User: The target is a phage head-tail adaptor from Archaeoglobales, possibly a single domain of it.

Target sequence: MSFEHILEKRGYPVQIIKIQEVNNNGIIQRTESDPIQTKAIVQSLSKEELTYWRDLGYAKVQLKAYFRPDESIDVGDMVEIDGKRYHIKTFENHTAVGINGYKVAILGEEHDG

Starting nanobody, numbered sequentially: QVQLQQSGGGLVQAGGSLRLSCAASGRTSSILTSGWFRQAPGKEREFVGGIVLLTGRLTYADSVRGRFTISRDDAKATVYLQMNSLKPEDTAVYYCATNSGILGLDEPSPDDIWGQGTQVTVSS

The two are predicted to dock like this:
Amino acid sequence: MSFEHILEKRGYPVQIIKIQEVNNNGIIQRTESDPIQTKAIVQSLSKEELTYWRDLGYAKVQLKAYFRPDESIDVGDMVEIDGKRYHIKTFENHTAVGINGYKVAILGEEHDG
Amino acid sequence: QVQLQQSGGGLVQAGGSLRLSCAASGRTSSILTSGWFRQAPGKEREFVGGIVLLTGRLTYADSVRGRFTISRDDAKATVYLQMNSLKPEDTAVYYCATNSGILGLDEPSPDDIWGQGTQVTVSS
């Protein structure tokens, strides 16, 4: 079963919010895109995964989300799940040869400021 | 590891109420979803209702909407199914299930963790 098929059957509706920062005379201004509707497989991080990411300096991460390989995501963008927002702290591209690729984003919960 | 302990079933007359409990133990912070399913004799297991614990989103099967309510007590890692206006067709073994992912709430997943089941019998 391909990842695209798994995502179609088991993916959860989420929104991506692209974040752009513009330096305006030394003042950083942040703008948000309109929400982009997509699907992801969202899972809690295992105990081993939490240890791994904490050791790399990502102490406030709690979730991972799997996206299709062409999903437009960047560090600093947000994933909104049922109205709650999580920041993309980092992500990995998994472009497997002869098998479906995917992106896996590591998410941290933060309050909107 | 997560383990589930169910309680709260029994015999009740039509029109009555029961509350089922599903208490989780172990690594409960990993649980992102919880759901209730039921199975009557000779029938397939069917979805009753579910909650995305991460976000609070609730979903109910049409057959129970307006009569059953899911609630939670995070301090006890417990999810409840309040069943009101019970009908004989609600007679079944009720199961709770949890998952560390957010998947479709209305379909069982191979990596779901299941409670032991509790009998609910509604007499006419």
């Amino acid at each position: 079963m391909s990842f695209e098929h798994i995502l179609e059957k088991r993916g959860y509706p989420v929104q991506i919010i692209k974040i752009q920062e513009v330096n305006n005379n030394g003042i950083i201004q942040r703008t948000e895109s309109d929400p982009i509707q997509t699907k992801a497989i969202v899972q809690s991080l295992s105990k081993e995964e939490l240890t791994y990411w904490r050791d790399l300096g990502y102490a406030k991460v709690q979730l991972k989300a799997y996206f299709r390989p062409d999903e437009s995501i960047d560090v600093g963008d947000m994933v909104e799940i049922d109205g709650k927002r999580y920041h993309i702290k980092t992500f990995e591209n998994h472009t497997a040869v002869g098998i479906n690729g995917y992106k896996v984003a590591i998410l941290g919960e933060e309050h909107d400021g | 590891q997560v383990q589930l302990q169910q309680s709260g079933g029994g015999l009740v007359q039509a029109g009555g109420s029961l509350r089922l409990s599903c208490a989780a133990s172990g690594r409960t912070s990993s649980i992102l979803t919880s759901g209730w399913f039921r199975q009557a004799p000779g029938k397939e297991r069917e979805f009753v209702g579910g909650i995305v614990l991460l976000t609070g989103r609730l979903t109910y099967a049409d057959s129970v909407r307006g009569r059953f309510t899911i609630s939670r007590d995070d301090a006890k890692a417990t999810v409840y199914l309040q069943m009101n206006s019970l009908k004989p067709e609600d007679t079944a073994v009720y199961y709770c299930a949890t998952n560390s992912g957010i998947l479709g709430l209305d379909e069982p997943s191979p990596d779901d963790i299941w409670g032991q089941g509790t009998q609910v019998t509604v007499s006419s």

Every structure and outcome here is computed, and no binding has been measured.

The first step is Pro110Leu in the nanobody. What happens?

Model: Predicted binding is sharply reduced. Neither proline nor leucine makes steady contact with the target from this CDR3 position, so contacts don't explain the drop. Proline's rigid ring may help shape the loop.

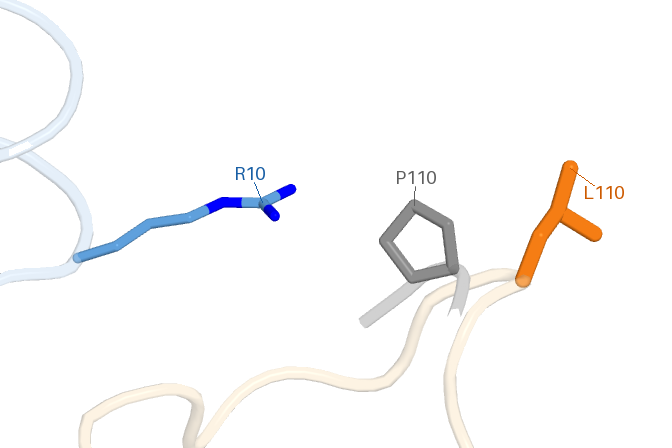
Pro110Leu near target Arg10, with the old side chain gray, the new one orange and target residues blue. Throughout, dashed lines are the polar contacts of just the one model drawn; the text goes by what most predictions agree on, which may be fewer bonds.

User: What does Val52Ala do?

Model: It scores far below the starting design. Val52, in CDR2, only grazes target Tyr12 and Asp82, yet with alanine the model cannot place the nanobody reliably. Valine's branched side chain may support the neighboring residues that grip the target.

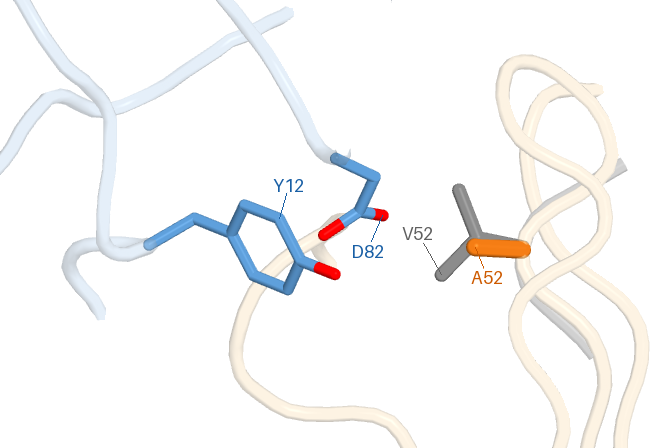
Val52Ala overlaid on the earlier pose, with target Tyr12 and Asp82.

User: How about Arg27Ser/Arg57Lys?

Model: Predicted binding is essentially unchanged. In CDR1, Arg27 hydrogen-bonds to the backbone of target Leu45 and rests against Ser46 and Lys47, while serine makes no lasting contact. In CDR2, Lys57 still leans on target Asp82 but lacks arginine's salt bridge. The lost contacts seem dispensable, and the starting design remains the running best.

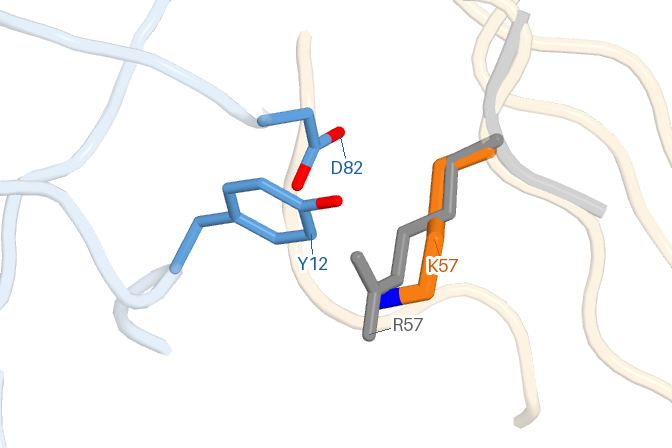
Arg57Lys with target Tyr12 and Asp82.

User: And Leu32Tyr/Val52Ala?

Model: It comes out far behind in the prediction. Leu32, in CDR1, nestles against target Gln43, Ser44 and Leu63, whereas the variant has no dependable pose. Val52Ala causes a large drop alone, so this says little about tyrosine.

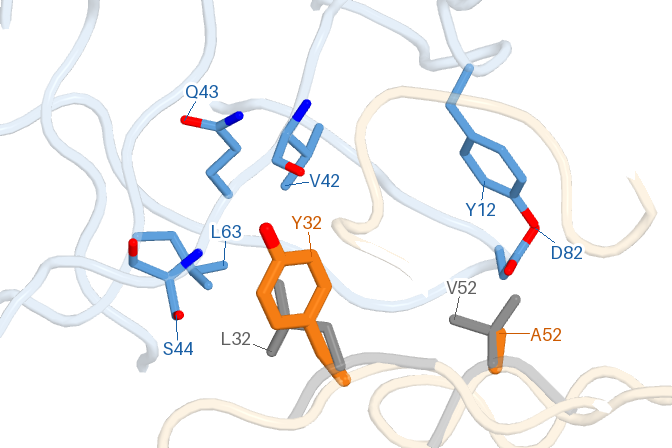
Leu32Tyr/Val52Ala overlaid on the earlier pose, with target Gln43, Ser44, Leu63 and Asp82.

User: What about Leu54Arg/Arg57Tyr?

Model: The pair is predicted to diminish binding greatly, leaving the pose uncertain. Leu54, in CDR2, lies against target Leu63 and Tyr86, and its backbone hydrogen-bonds to Lys84. Arginine may suit that largely hydrophobic patch poorly, and Tyr57 cannot form a salt bridge with target Asp82.

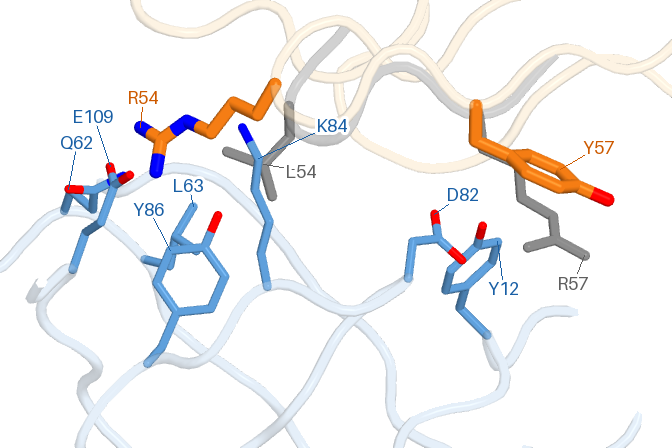
Leu54Arg/Arg57Tyr overlaid on the earlier pose, with target Leu63, Asp82, Lys84 and Tyr86.

User: How does Leu54Val/Asp111Ala fare?

Model: It is much less likely to bind, by the model, and finds no clear placement. Valine branches close to the backbone, which might distort CDR2. Alanine removes a negative charge from CDR3, where Asp111 brushes target Arg10. Either could be responsible.

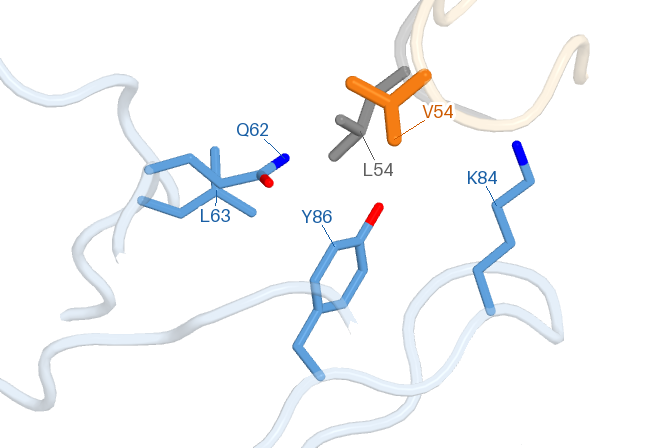
Leu54Val overlaid on the earlier pose, with target Leu63, Lys84 and Tyr86.

User: What comes of Leu32Pro/Val52Arg?

Model: Predicted binding falls steeply, and no reliable pose emerges. Proline could bend CDR1 away from target Gln43, Ser44 and Leu63, while arginine puts a long, charged chain where compact valine sits. Their effects can't be separated.

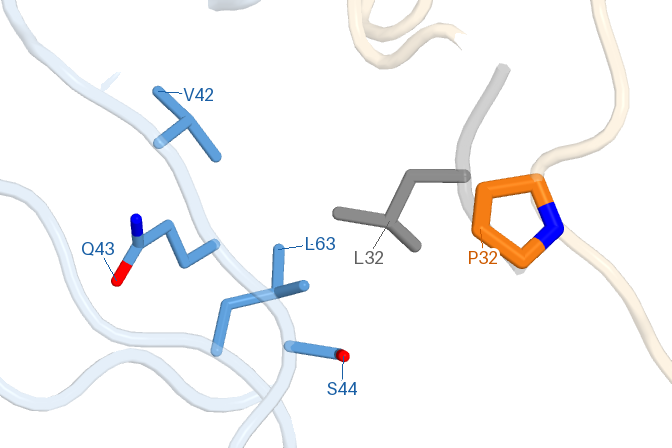
Leu32Pro overlaid on the earlier pose, with target Gln43, Ser44 and Leu63.

User: And Leu32His alone?

Model: It scores far below the running best, with no settled pose. This isolates position 32: histidine's flat, polar ring probably cannot match leucine's hydrophobic fit beside target Leu63.

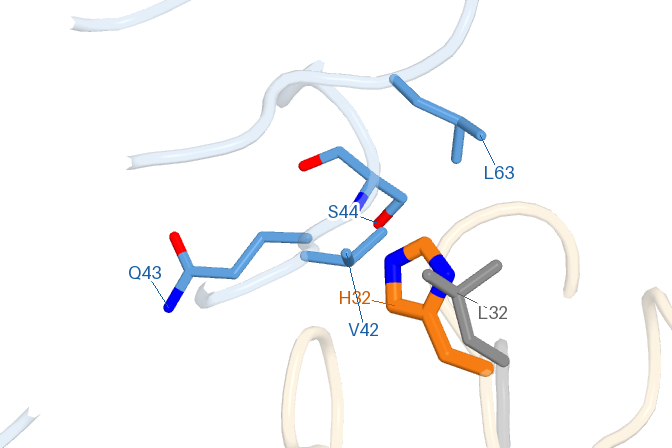
Leu32His overlaid on the earlier pose, with target Gln43, Ser44 and Leu63.

User: What does Arg27Trp/Ser100Gly do?

Model: Predicted binding is reduced. Trp27 keeps none of arginine's contacts, and Gly100, in CDR3, loses Ser100's backbone hydrogen bonds to target Ser44. The loop seems to slip: binder Gly101 now pairs with Ser44, while binder Ile102 leaves target Tyr12, loses its backbone bond to Val42 and meets Gln43. Binder Leu103 reaches Tyr12 instead, and Leu54 parts from target Tyr86. Glycine's flexibility may allow this, though it isn't tested alone.

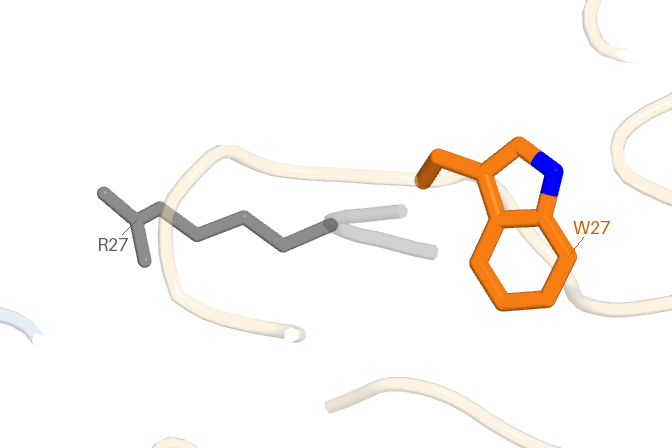
Arg27Trp, with the old binder overlaid on the new pose and no target residue close enough to draw.

User: How about Leu54Arg/Pro110Thr?

Model: It comes out far behind in the prediction and cannot be placed with confidence. Arginine again replaces the leucine beside target Leu63 and Tyr86, but losing Pro110 is costly in the first step, so arginine's share is unclear.

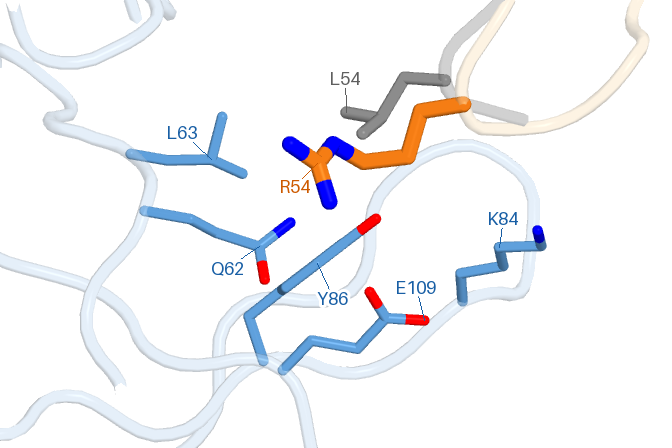
Leu54Arg overlaid on the earlier pose, with target Leu63, Lys84 and Tyr86.

User: And Leu32Arg/Gly101Leu?

Model: These mutations are predicted to diminish binding severely, and the pose is unreliable. Arginine brings charge to leucine's spot against target Leu63. Gly101 skims target Val42 and Gln43, where an added side chain might crowd the neighboring backbone bonds.

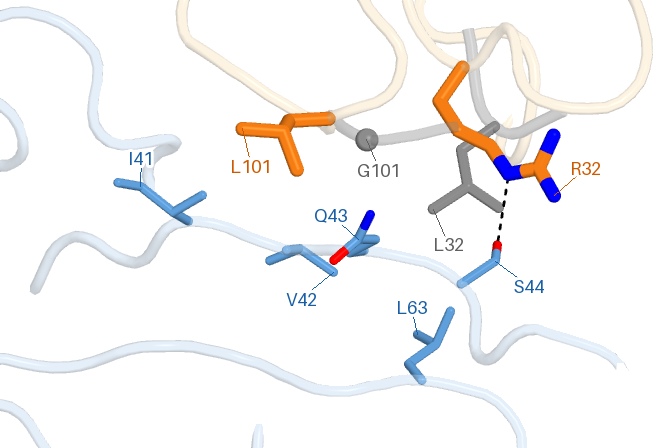
Leu32Arg/Gly101Leu with target Val42, Gln43, Ser44 and Leu63.

User: What happens with Leu54Pro?

Model: It is predicted to boost binding and becomes the running best. Proline gives up leucine's packing against target Leu63 and Tyr86 but keeps the backbone hydrogen bond to Lys84, and binder Ile102 gains contact with target Ile81. Leucine's packing is therefore not essential, and proline may stiffen CDR2 in a favorable shape.

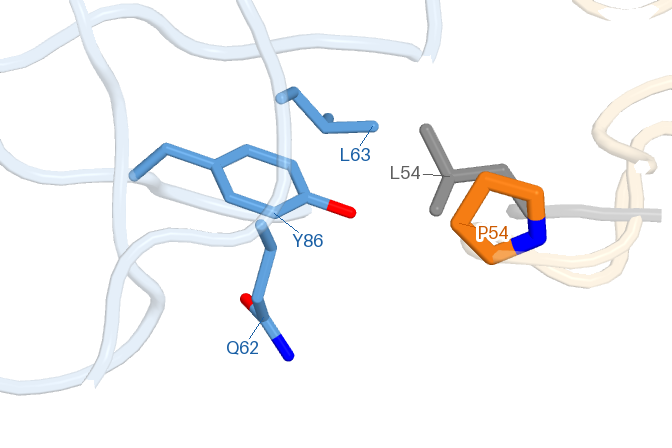
Leu54Pro with target Gln62, Leu63 and Tyr86.

User: How does Leu32Ile/Pro54Asn fare?

Model: It scores far below the Pro54 design, with no trustworthy pose. Isoleucine is hydrophobic but branches differently, so it may fit poorly by target Leu63. Asparagine lacks the ring that may steady the bond to target Lys84. Neither is isolated.

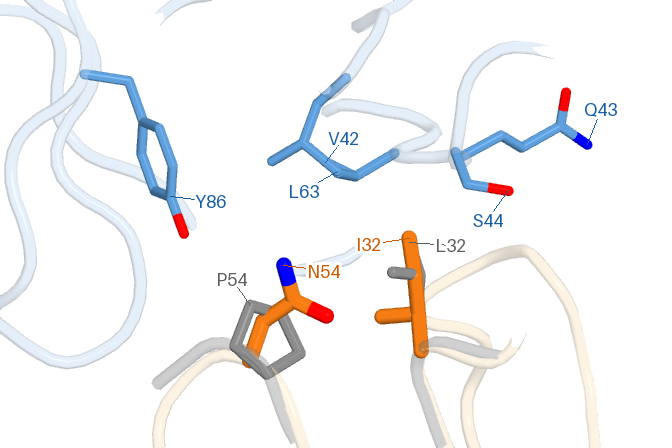
Leu32Ile/Pro54Asn with target Gln43, Ser44, Leu63 and Tyr86.

User: What about Thr55Gly/Ile102Pro?

Model: The variant is far less likely to bind, by the model, and its placement is uncertain. Thr55, in CDR2, touches target Ile81 and Asp82 and hydrogen-bonds to the latter, using a side chain glycine lacks. Ile102 rests on target Tyr12, Val42 and Ile81 and pairs with Val42's backbone, which proline, having no amide hydrogen, may disrupt.

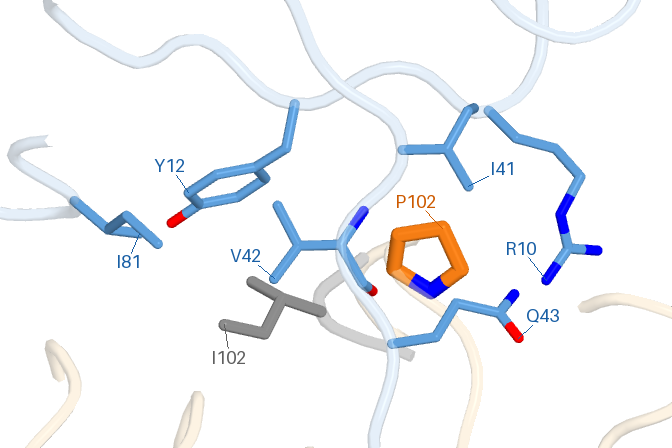
Ile102Pro overlaid on the earlier pose, with target Tyr12, Val42 and Ile81.

User: And Arg27Tyr/Leu103Thr?

Model: Predicted binding is improved, and both mutations join Pro54 in the running best. Tyr27 keeps the hydrogen bond to target Leu45's backbone and the packing against Ser46 and Lys47, perhaps benefiting from having no positive charge beside that lysine. In CDR3, Leu103 grazes target Arg10 and Tyr12, and threonine only Tyr12. Binder Ile102 loses contact with target Ile81. The contacts don't clearly explain the gain, and neither mutation can be credited alone.

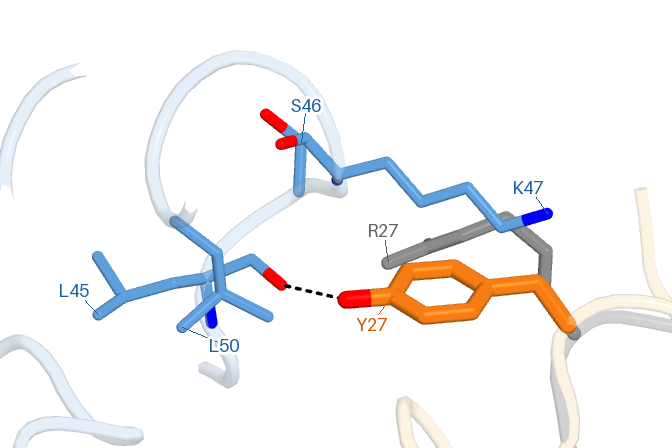
Arg27Tyr with target Leu45, Ser46, Lys47 and Leu50.

User: What does Tyr27Asp/Ile102Thr do?

Model: It comes out behind the running best in the prediction. Asp27 still touches target Ser46 and Lys47, but its hydrogen bond moves from Leu45's backbone to Lys47's. CDR1 rearranges: Ser29 bonds to target Lys47, Ile31 replaces Ser30 in bonding to target Ser44, and Leu32 leaves target Leu63. Binder Ser100 also loses a bond to Ser44. Thr102 keeps isoleucine's contacts but is less hydrophobic, so either mutation may contribute.

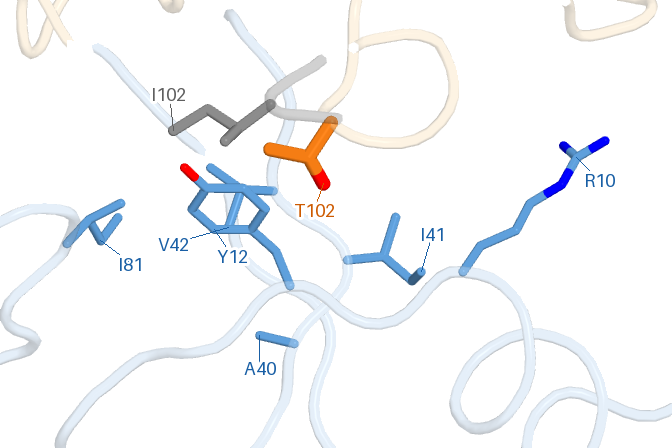
Ile102Thr with target Tyr12, Val42 and Ile81.

User: How about Thr55Val/Pro110Ala?

Model: Predicted binding is greatly reduced, and no firm pose remains. Valine mimics threonine's shape but has no hydroxyl to offer target Asp82. Pro110, which here just brushes target Arg10, is also gone, and that alone might explain the drop.

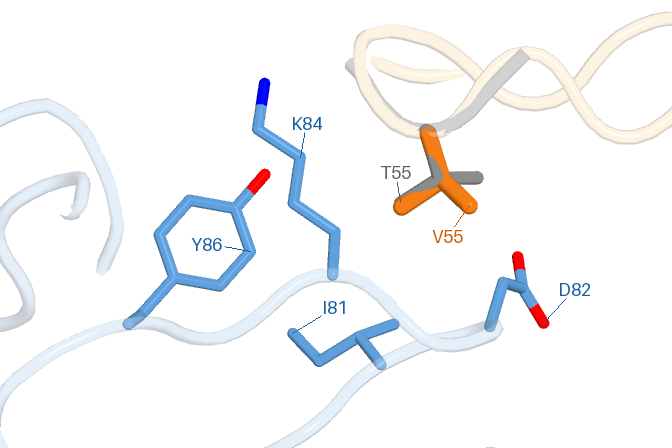
Thr55Val overlaid on the earlier pose, with target Ile81, Asp82, Lys84 and Tyr86.

User: And Ser100Tyr/Ser109Val?

Model: It scores far below the running best. The nanobody shifts on the target, and Tyr100 lacks serine's backbone bonds to target Ser44. Position 109 in CDR3 makes no steady contact before or after, so tyrosine's bulk is the likelier cause, though untested alone.

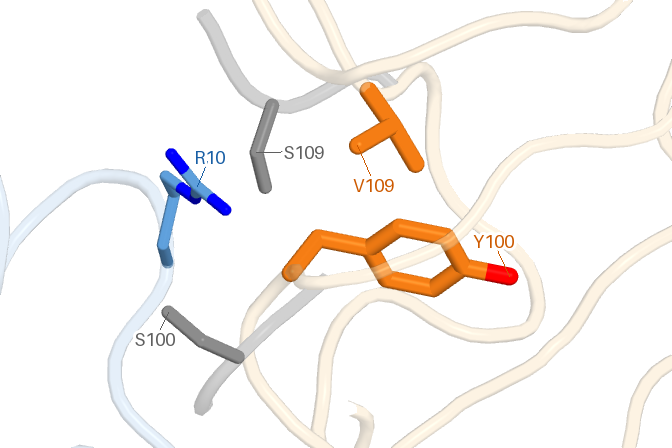
Ser100Tyr/Ser109Val near target Arg10, with the old binder overlaid on the new pose.

User: Which design is best overall?

Model: The one carrying Arg27Tyr/Leu54Pro/Leu103Thr. It scores above the starting nanobody, and its interface is predicted with confidence.

Final sequence: QVQLQQSGGGLVQAGGSLRLSCAASGYTSSILTSGWFRQAPGKEREFVGGIVLPTGRLTYADSVRGRFTISRDDAKATVYLQMNSLKPEDTAVYYCATNSGITGLDEPSPDDIWGQGTQVTVSS

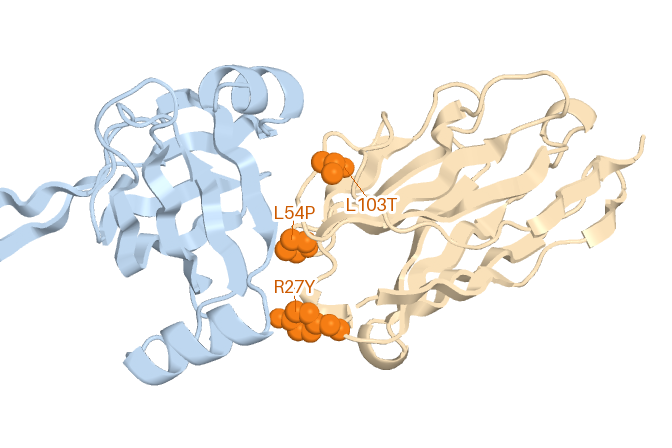
The final complex, with the target pale blue, the binder pale orange and the changed side chains as orange spheres.

User: What does this target want from a binder?

Model: The predictions favor backbone pairing with the target's strand at Val42 and Ser44, through a small serine at binder position 100 and a hydrophobic isoleucine at 102, which also covers target Tyr12. In CDR1, they favor Ser30 bonding to target Ser44, Leu32 against target Leu63, and Tyr27 along target Leu45 to Lys47, though that last contact seems optional.

In CDR2, they favor a rigid Pro54 whose backbone bonds to target Lys84, and a hydroxyl-bearing Thr55 for target Asp82. Binder Arg57 forms a salt bridge with Asp82 and bonds to target Tyr12 in the final design, but lysine appears tolerable.

Single mutations argue against histidine at 32, alanine at 52 and leucine at 110, so even Val52 and Pro110, with little target contact, look worth keeping. Paired mutations caution, less firmly, against other replacements at 32, arginine, valine or asparagine at 54, and changes at 55, 100, 101 or 102.